# A minibinder for a Limosilactobacillus pyocin knob domain-containing protein

Target, the pyocin knob domain-containing protein: MAVNIQLSGAYSETEDNKILKVVNFGGKSYVAIRANKGVLPTDTEYWALVEKGEPGPAGHSPKIEVKDNFLWIDGKKSAFLQGPAGSMTETNVLPANADLNDYKNNGFFIAANIKTKNSPFHDTGVGTDLFVMTVISWLGLYVKQEITDLNNNITYVRTNKSYEWSKWQKLSGSEVS

Starting binder: SPSLEHIKYAIRSALDIADAAGDRIFDGIPVRRPQPDGYTADIVFRKDENGKRTIDITLSEDQ

This is the structural model for those sequences.
Amino acid sequence: MAVNIQLSGAYSETEDNKILKVVNFGGKSYVAIRANKGVLPTDTEYWALVEKGEPGPAGHSPKIEVKDNFLWIDGKKSAFLQGPAGSMTETNVLPANADLNDYKNNGFFIAANIKTKNSPFHDTGVGTDLFVMTVISWLGLYVKQEITDLNNNITYVRTNKSYEWSKWQKLSGSEVS
Amino acid sequence: SPSLEHIKYAIRSALDIADAAGDRIFDGIPVRRPQPDGYTADIVFRKDENGKRTIDITLSEDQ
Repeated sequence: MAVNIQLSGAYSETEDNKILKVVNFGGKSYVAIRANKGVLPTDTEYWALVEKGEPGPAGHSPKIEVKDNFLWIDGKKSAFLQGPAGSMTETNVLPANADLNDYKNNGFFIAANIKTKNSPFHDTGVGTDLFVMTVISWLGLYVKQEITDLNNNITYVRTNKSYEWSKWQKLSGSEVS
Repeated sequence: SPSLEHIKYAIRSALDIADAAGDRIFDGIPVRRPQPDGYTADIVFRKDENGKRTIDITLSEDQ
């Protein structure tokens, strides 16, 4: 069974508060434990305080960092953090050992003689990759990655639909005379 | 069903992510995060047309 929790921003006395709505009030966050309207979040019959830093059910608080344009949770890489609106106009340099499976946000990328993971390139004896990549993404649910290998002028495409990456497909063509 | 403690943990996780990542995470792309005791949180960070931040969490039992 699933429950849905909505963090809705500042408390408003005029809005209906369904169960599990979260509001900000007095610099703190509160979750509605009963449906209500106009009940202040300090009323513990209707609202529960959500404190930062308190241990969770497993007895620890998650460690959250932003590093290398990724969100990291408990030392594990999570979401790529795309830039502000218009980030599709800048080319991002991929870090060494970048895992292409992590790149599910719109953007332009270059691998400049680095090793990459989950790329269409097998061990070639060279040890590094040189390519440009375009990522087109809708909600991270429907993602296309397109790579042009700058060493060989070969283009590869793959897709992710609902958290599952396809295999890479090499696009065939002929040189134009 | 998740307990209130599980719900608070998911909310804290989402708030802490928003604090650490700032506006950059508010792009509508879901973040899937394992939770204690066999739950999974799917967290969507959005901005509405007025720039208001919203966060939606679906907390579900692992199958």

All structures and binding outcomes here came from prediction rather than measurement.

## p.Arg24Leu and p.Ile25Pro

Binder Arg24 hydrogen-bonded to target Asn69 and the backbone of Leu81 and Gln82, and both loop residues leaned on Leu81. Judged against the parent sequence, this mutant's predicted hold was far looser. No reliable pose emerged; lost hydrogen bonds or a proline-constrained loop could have been responsible.

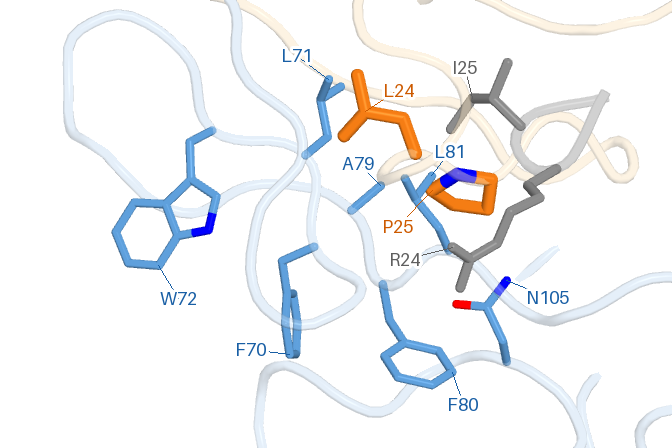
The p.Arg24Leu and p.Ile25Pro swaps, overlaid on the parent's pose near target Leu71 and Leu81, with old side chains gray, new ones orange and target residues blue. Dashes in these pictures mark polar contacts in a single prediction; the description keeps to bonds found in a majority of the models.

## p.Ile7Thr and p.Asp37Arg

In the binder's helix, Ile7 packed against target Ile5 and Leu20, while loop residue Asp37 grazed target Pro57. These swaps greatly impaired modelled binding. Thr7 hardly reached its partners and Arg37 found none, suggesting that this greasy patch needed a larger, nonpolar side chain.

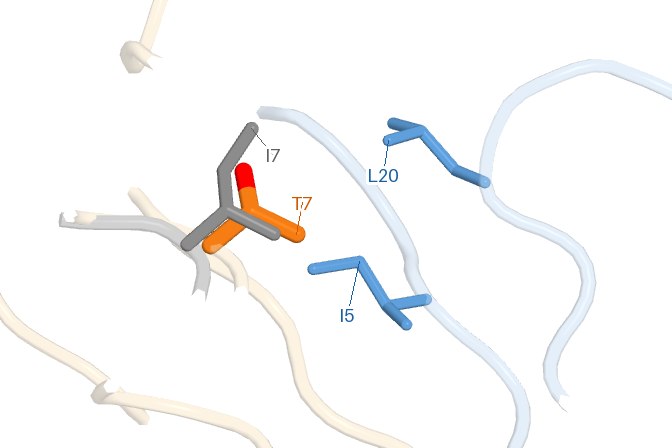
The p.Ile7Thr swap beside target Ile5 and Leu20.

## p.Leu4Ile and p.Leu15Tyr

Helix residues Leu4 and Leu15 rested on target Ala48 and Leu7, respectively. The mutant was a weaker predicted binder than its parent. Tyr15 kept that contact and added hydrogen bonds to target Asn24 and Ser29, but Ile4 only brushed Ala48, so looser packing may have outweighed the gain.

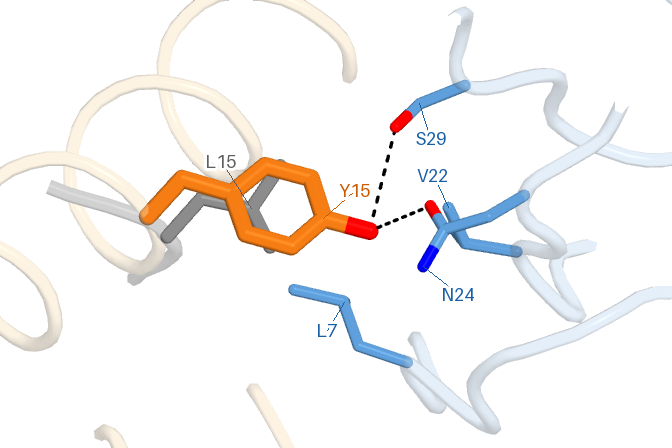
The p.Leu15Tyr swap with target Leu7, Asn24 and Ser29.

## p.Arg12Thr and p.Ser13Val

Further along the helix, Arg12 lay against target Lys52, and Ser13 skimmed target Pro62 and Ile64. The computed verdict was improved binding, making this the new parent sequence. Thr12 made little contact, whereas Val13 settled onto Pro62, plausibly a better partner for a nonpolar side chain.

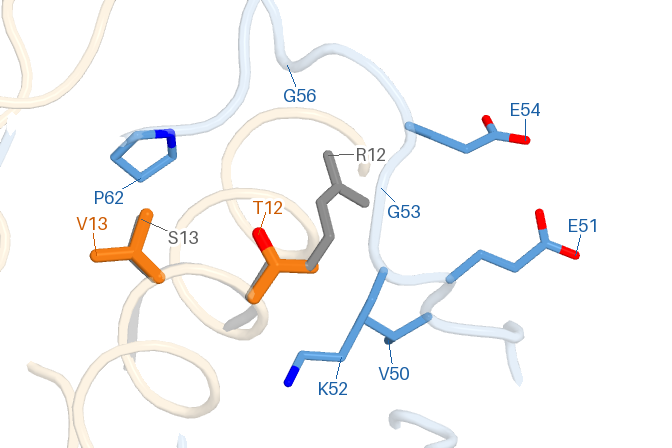
The p.Arg12Thr and p.Ser13Val swaps near target Lys52 and Pro62.

## p.Pro36Lys and p.Ile55His

Binder Pro36 touched target Pro57 and Ala58; Ile55, in the third strand, packed on target Leu7 and paired with its backbone. The mutant's predicted grip was about the same as the parent's. Lys36 retained Ala58 and His55 kept both interactions, which probably explained the tolerance.

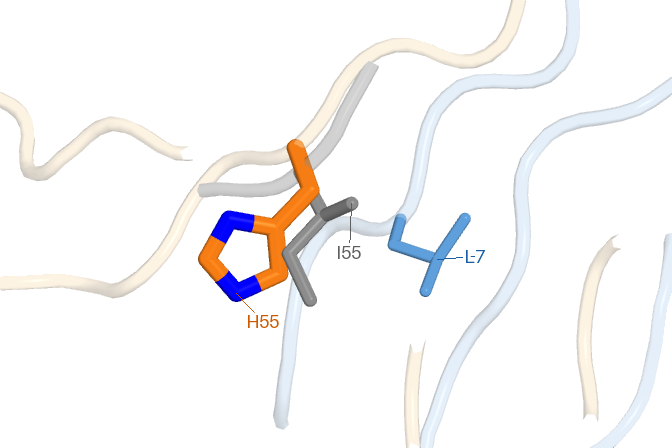
The p.Ile55His swap beside target Leu7.

## p.His6Tyr and p.Thr12Arg

On the helix, His6 sat against target Pro57, while Thr12 grazed target Val50 through Lys52. The swaps boosted predicted binding and were carried forward. Tyr6 stayed on Pro57, perhaps offering the proline a broader aromatic face. The restored Arg12 lightly touched the target's Val50 to Pro57 stretch; either swap could have helped.

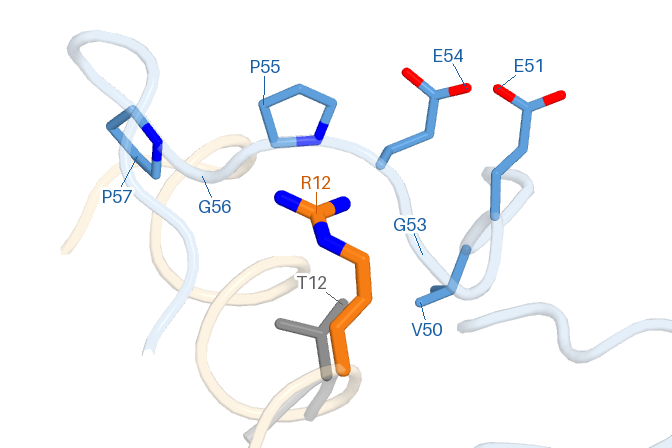
The p.Thr12Arg swap along target Val50, Glu54 and Pro57.

## p.Tyr9Arg and p.Lys47Val

Helix residue Tyr9 covered target Gly56, Pro57 and Pro62; Lys47, in the second strand, had no stable partner. This mutant was expected to bind more weakly than its parent. Val47 remained uninvolved, Arg9 only skimmed the loop, and binder Tyr6 lost Pro57, pointing to poorer packing on the prolines.

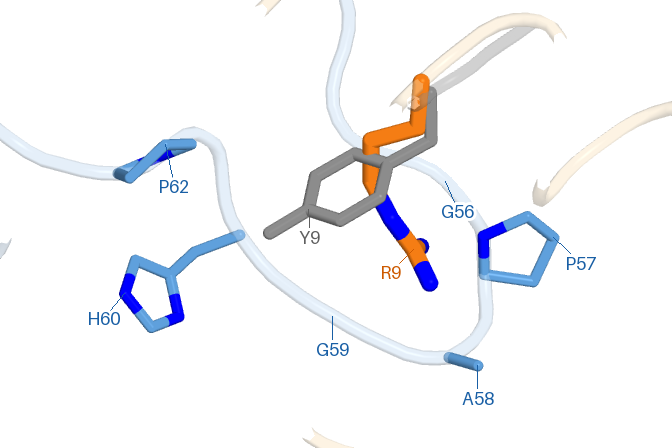
The p.Tyr9Arg swap near target Gly56, Pro57 and Pro62.

## p.Gly28Asp and p.Leu59Ile

Binder loop residue Gly28 brushed target Leu139, while strand residue Leu59 paired with target Val3 and packed on Ile5. The prediction was reduced binding. Both replacements kept those contacts, leaving the cause unclear, although binder Ala21 and Ile29 lost target Leu81 and Leu139, respectively.

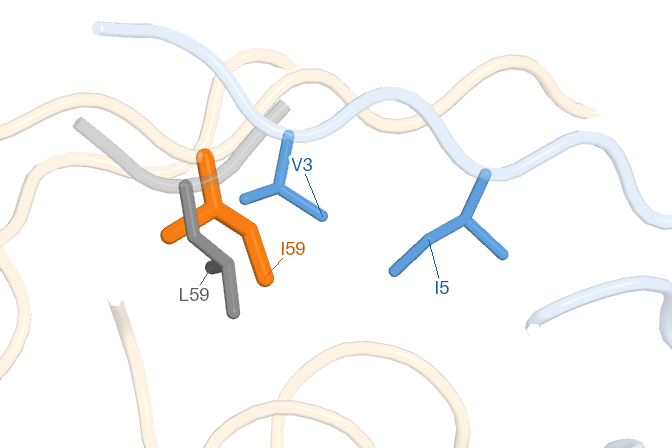
The p.Leu59Ile swap with target Val3 and Ile5.

## p.Asp16Phe and p.Arg24Leu

Helix residue Asp16 scarcely reached target Ile64; Arg24 bonded to target Asn69 and leaned on Leu81. The modelled hold was neither firmer nor looser than the parent's. Phe16 packed against target Lys52, Pro62 and Ile64, possibly compensating for the lost hydrogen bond, while Leu24 touched target Leu81 and Gly83.

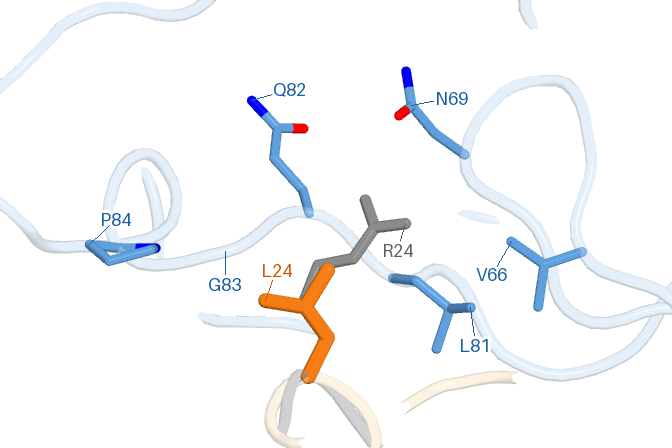
The p.Arg24Leu swap near target Asn69, Leu81 and Gly83.

## p.Ile7Ser and p.Arg33Pro

Binder Ile7 lay on target Ile5 and Leu20. First-strand Arg33 touched target Pro62 and Ile73 and formed a salt bridge with Asp74. Together, the swaps severely impaired predicted binding. Pro33 kept only Ile73, and Ser7, like threonine earlier, barely met its patch. Both losses probably counted.

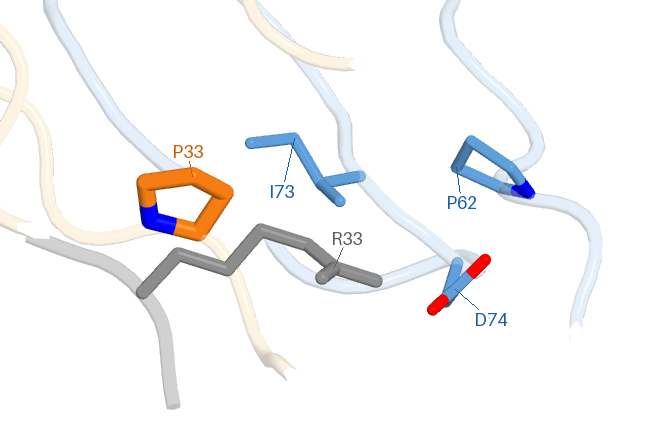
The p.Arg33Pro swap with target Pro62, Ile73 and Asp74.

## p.Leu15Glu and p.Asp27Thr

Binder Leu15 packed on target Leu7, and loop residue Asp27 hydrogen-bonded to target Asn105. The mutant was a stronger predicted binder and became the parent sequence. Thr27 made no lasting contact, while Glu15 kept Leu7 and bonded to target Ser29. Glutamate may have suited this partly polar spot, though tyrosine had made that bond without an overall gain.

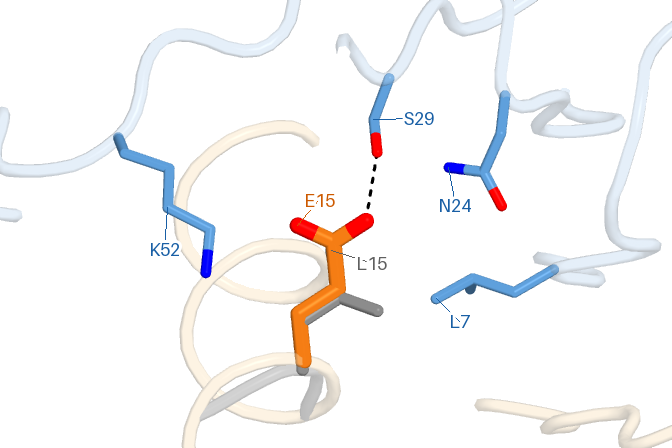
The p.Leu15Glu swap with target Leu7 and Ser29.

## p.Ile55Leu and p.Glu61Gln

In the binder's third strand, Ile55 paired with target Leu7 and Glu61 grazed target Met1. The computed verdict was sharply reduced binding. Gln61 behaved like its predecessor, but Leu55 lost the backbone hydrogen bond while still touching Leu7. Histidine had preserved that bond, so strand pairing seemed the likelier issue.

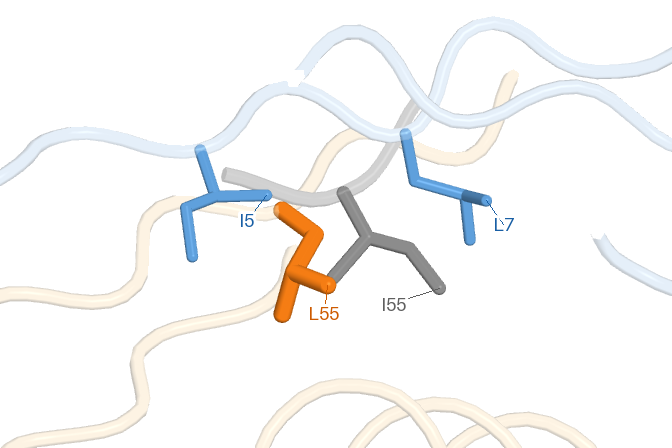
The p.Ile55Leu swap beside target Ile5 and Leu7.

## p.Tyr9Glu and p.Ile29Asp

Binder Tyr9 covered target Gly56, Pro57 and Pro62; loop residue Ile29 rested on target Asn105, Leu139 and Gly140. The predicted hold roughly matched the parent's. Unlike arginine, Glu9 kept both prolines. Asp29 made only glancing contacts, perhaps offset by a new salt bridge from binder Lys8 to target Glu51.

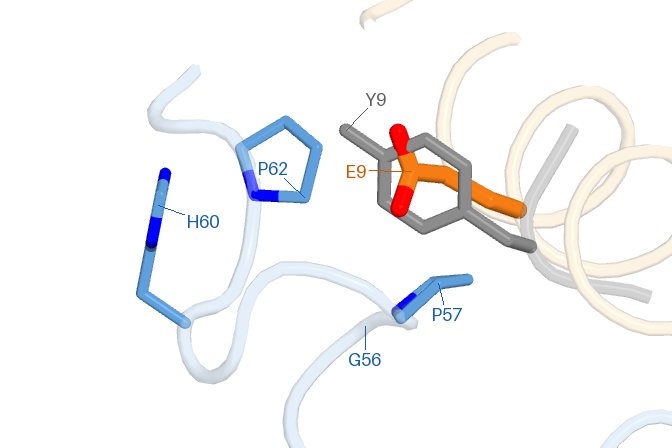
The p.Tyr9Glu swap near target Pro57 and Pro62.

## p.Arg24Leu and p.Thr58Val

Binder Arg24 hydrogen-bonded to target Asn69 and Leu81, and strand residue Thr58 to target Asn4. These swaps badly impaired modelled binding, and no dependable pose remained. Neither new side chain could hydrogen-bond. Since Leu24 had been tolerated alongside Phe16, its cost apparently depended on the accompanying changes.

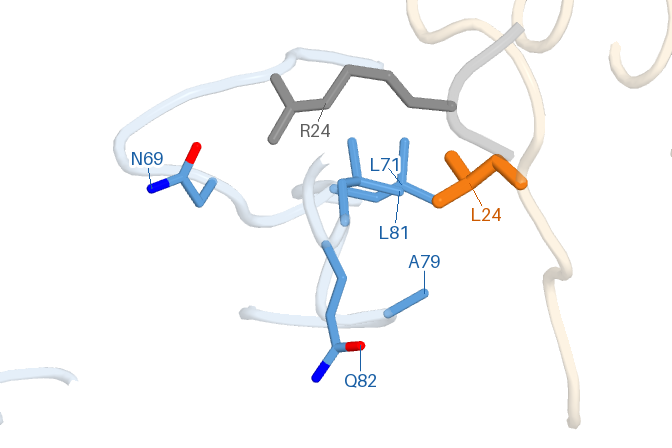
The p.Arg24Leu swap, overlaid on the parent's pose near target Asn69 and Leu81.

## p.Pro2Phe and p.Lys8Leu

Near the binder's amino terminus, Pro2 touched target Val3; helix residue Lys8 packed on target Val50 and bonded to the Leu49 backbone. The mutant was a much weaker predicted binder. Both replacements kept their packing, but Leu8 lacked an amine for the hydrogen bond, a likely contributor.

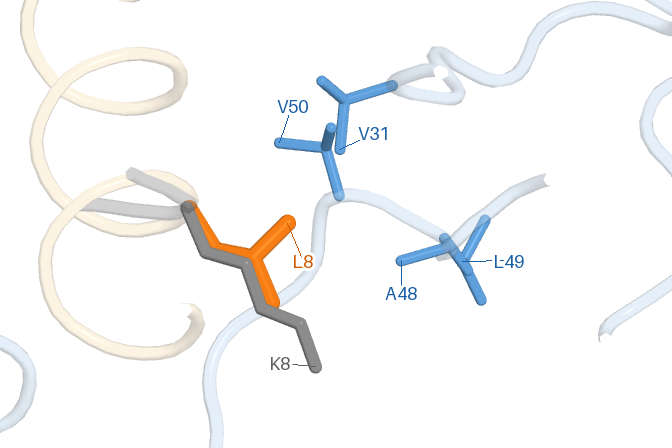
The p.Lys8Leu swap with target Leu49 and Val50.

## p.Asp56Tyr and p.Ile57Trp

Binder Asp56 bonded to target Gln6, while Ile57 paired with target Ile5 and packed on Ile5 and Leu7. Predicted binding fell steeply. The pose shifted, with Trp57 now pairing with target Val3 and Tyr56 touching target Asn4 and Leu139. The bulky rings probably could not fit the original strand register.

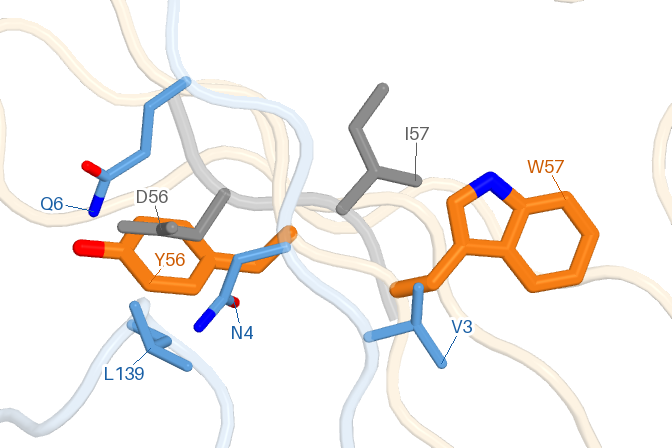
The p.Asp56Tyr and p.Ile57Trp swaps near target Val3, Asn4 and Leu139, with the old binder overlaid on the new pose.

## p.Ile29Phe and p.Arg32Phe

Binder Ile29 lay on target Asn105, Leu139 and Gly140, and first-strand Arg32 on target Tyr163. The mutant's modelled hold was looser than the parent's. Phe29 merely brushed target Ser78 and Ala79, and Phe32 found no partner. Because Asp29 had been tolerated, losing the isoleucine's contacts seemed an incomplete explanation.

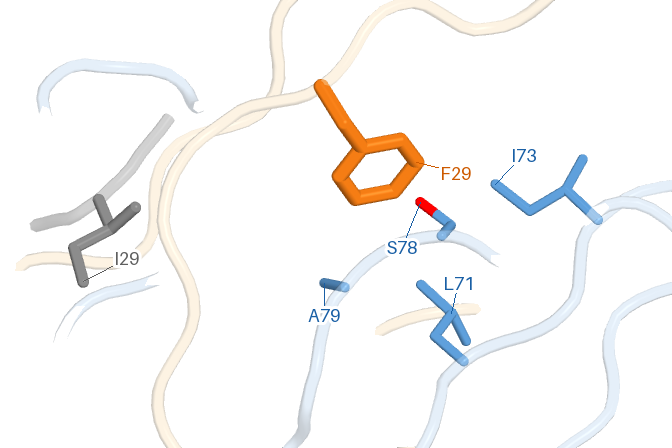
The p.Ile29Phe swap near target Ser78 and Ala79, with the old binder overlaid on the new pose.

## p.Lys8Phe and p.Ile25Thr

Binder Lys8 engaged target Leu49 and Val50, and Ile25 packed on target Leu81. The swaps impaired predicted binding. Phe8 spread over target Val31, Ala48 and Val50 but, like leucine, forfeited the hydrogen bond, while Thr25 left Leu81. The extra packing apparently could not cover those losses.

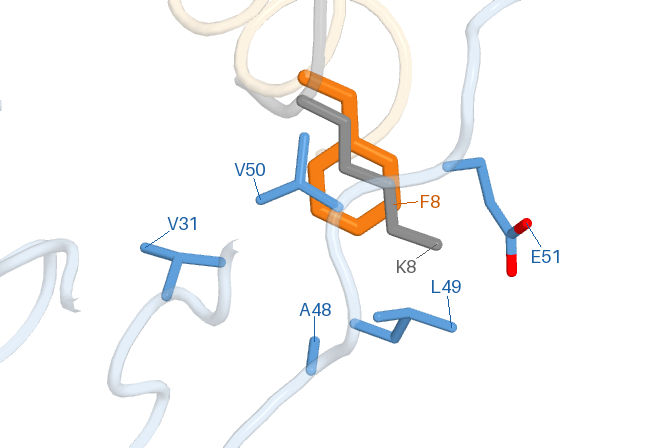
The p.Lys8Phe swap with target Val31, Ala48, Leu49 and Val50.

## p.Ala10Arg and p.Leu59Gly

Helix residue Ala10 grazed target Ile5, which binder Leu59 packed against while pairing with target Val3. This mutant was a far weaker predicted binder. Arg10 reached Ile5, and Gly59 kept only the backbone bond. Trading leucine for flexible glycine and bringing a charge beside Ile5 were both plausible costs.

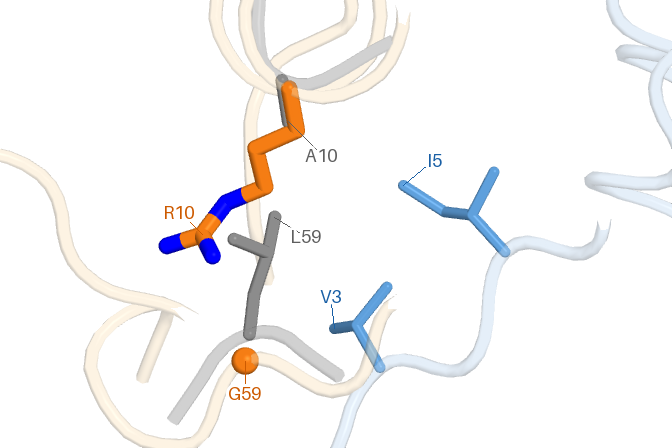
The p.Ala10Arg and p.Leu59Gly swaps near target Val3 and Ile5.

## The final sequence and what the target favored

The best design was the p.Leu15Glu and p.Asp27Thr mutant, which also inherited p.His6Tyr and p.Ser13Val. Its interface was confidently modelled, and its predicted binding far exceeded the starting design's.

Final binder: SPSLEYIKYAIRVAEDIADAAGDRIFTGIPVRRPQPDGYTADIVFRKDENGKRTIDITLSEDQ

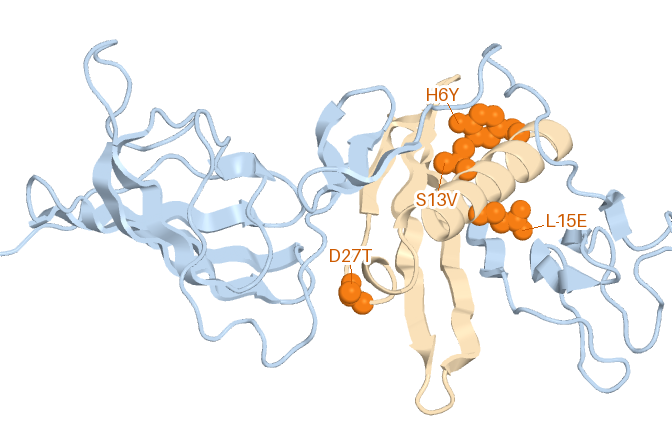
The final complex, target pale blue and binder pale orange, with side chains differing from the start as orange spheres.

Because swaps came in pairs, individual preferences remained inferences. The predictions favored a strand pairing binder Ile55, Ile57 and Leu59 with target Leu7, Ile5 and Val3, with polar Thr58 facing target Asn4. Alongside it, the helix supplied aliphatic Leu4, Ile7 and Ile11 to the target's hydrophobic strands, and Tyr6, Val13 and either tyrosine or glutamate at position 9 to target Pro57 and Pro62.

Around that core, the models favored long polar side chains: binder Lys8 for the target's Leu49 backbone, Glu15 for Ser29, Arg33 for Asp74 and, depending on context, Arg24 for Asn69. Nonpolar binder Ile25 suited target Leu81. The changes to avoid were small polar residues at binder position 7, hydrophobic replacements for Lys8, proline at 25 or 33, glycine at 59, and anything that disturbed the strand pairing, including bulky aromatics at 56 and 57.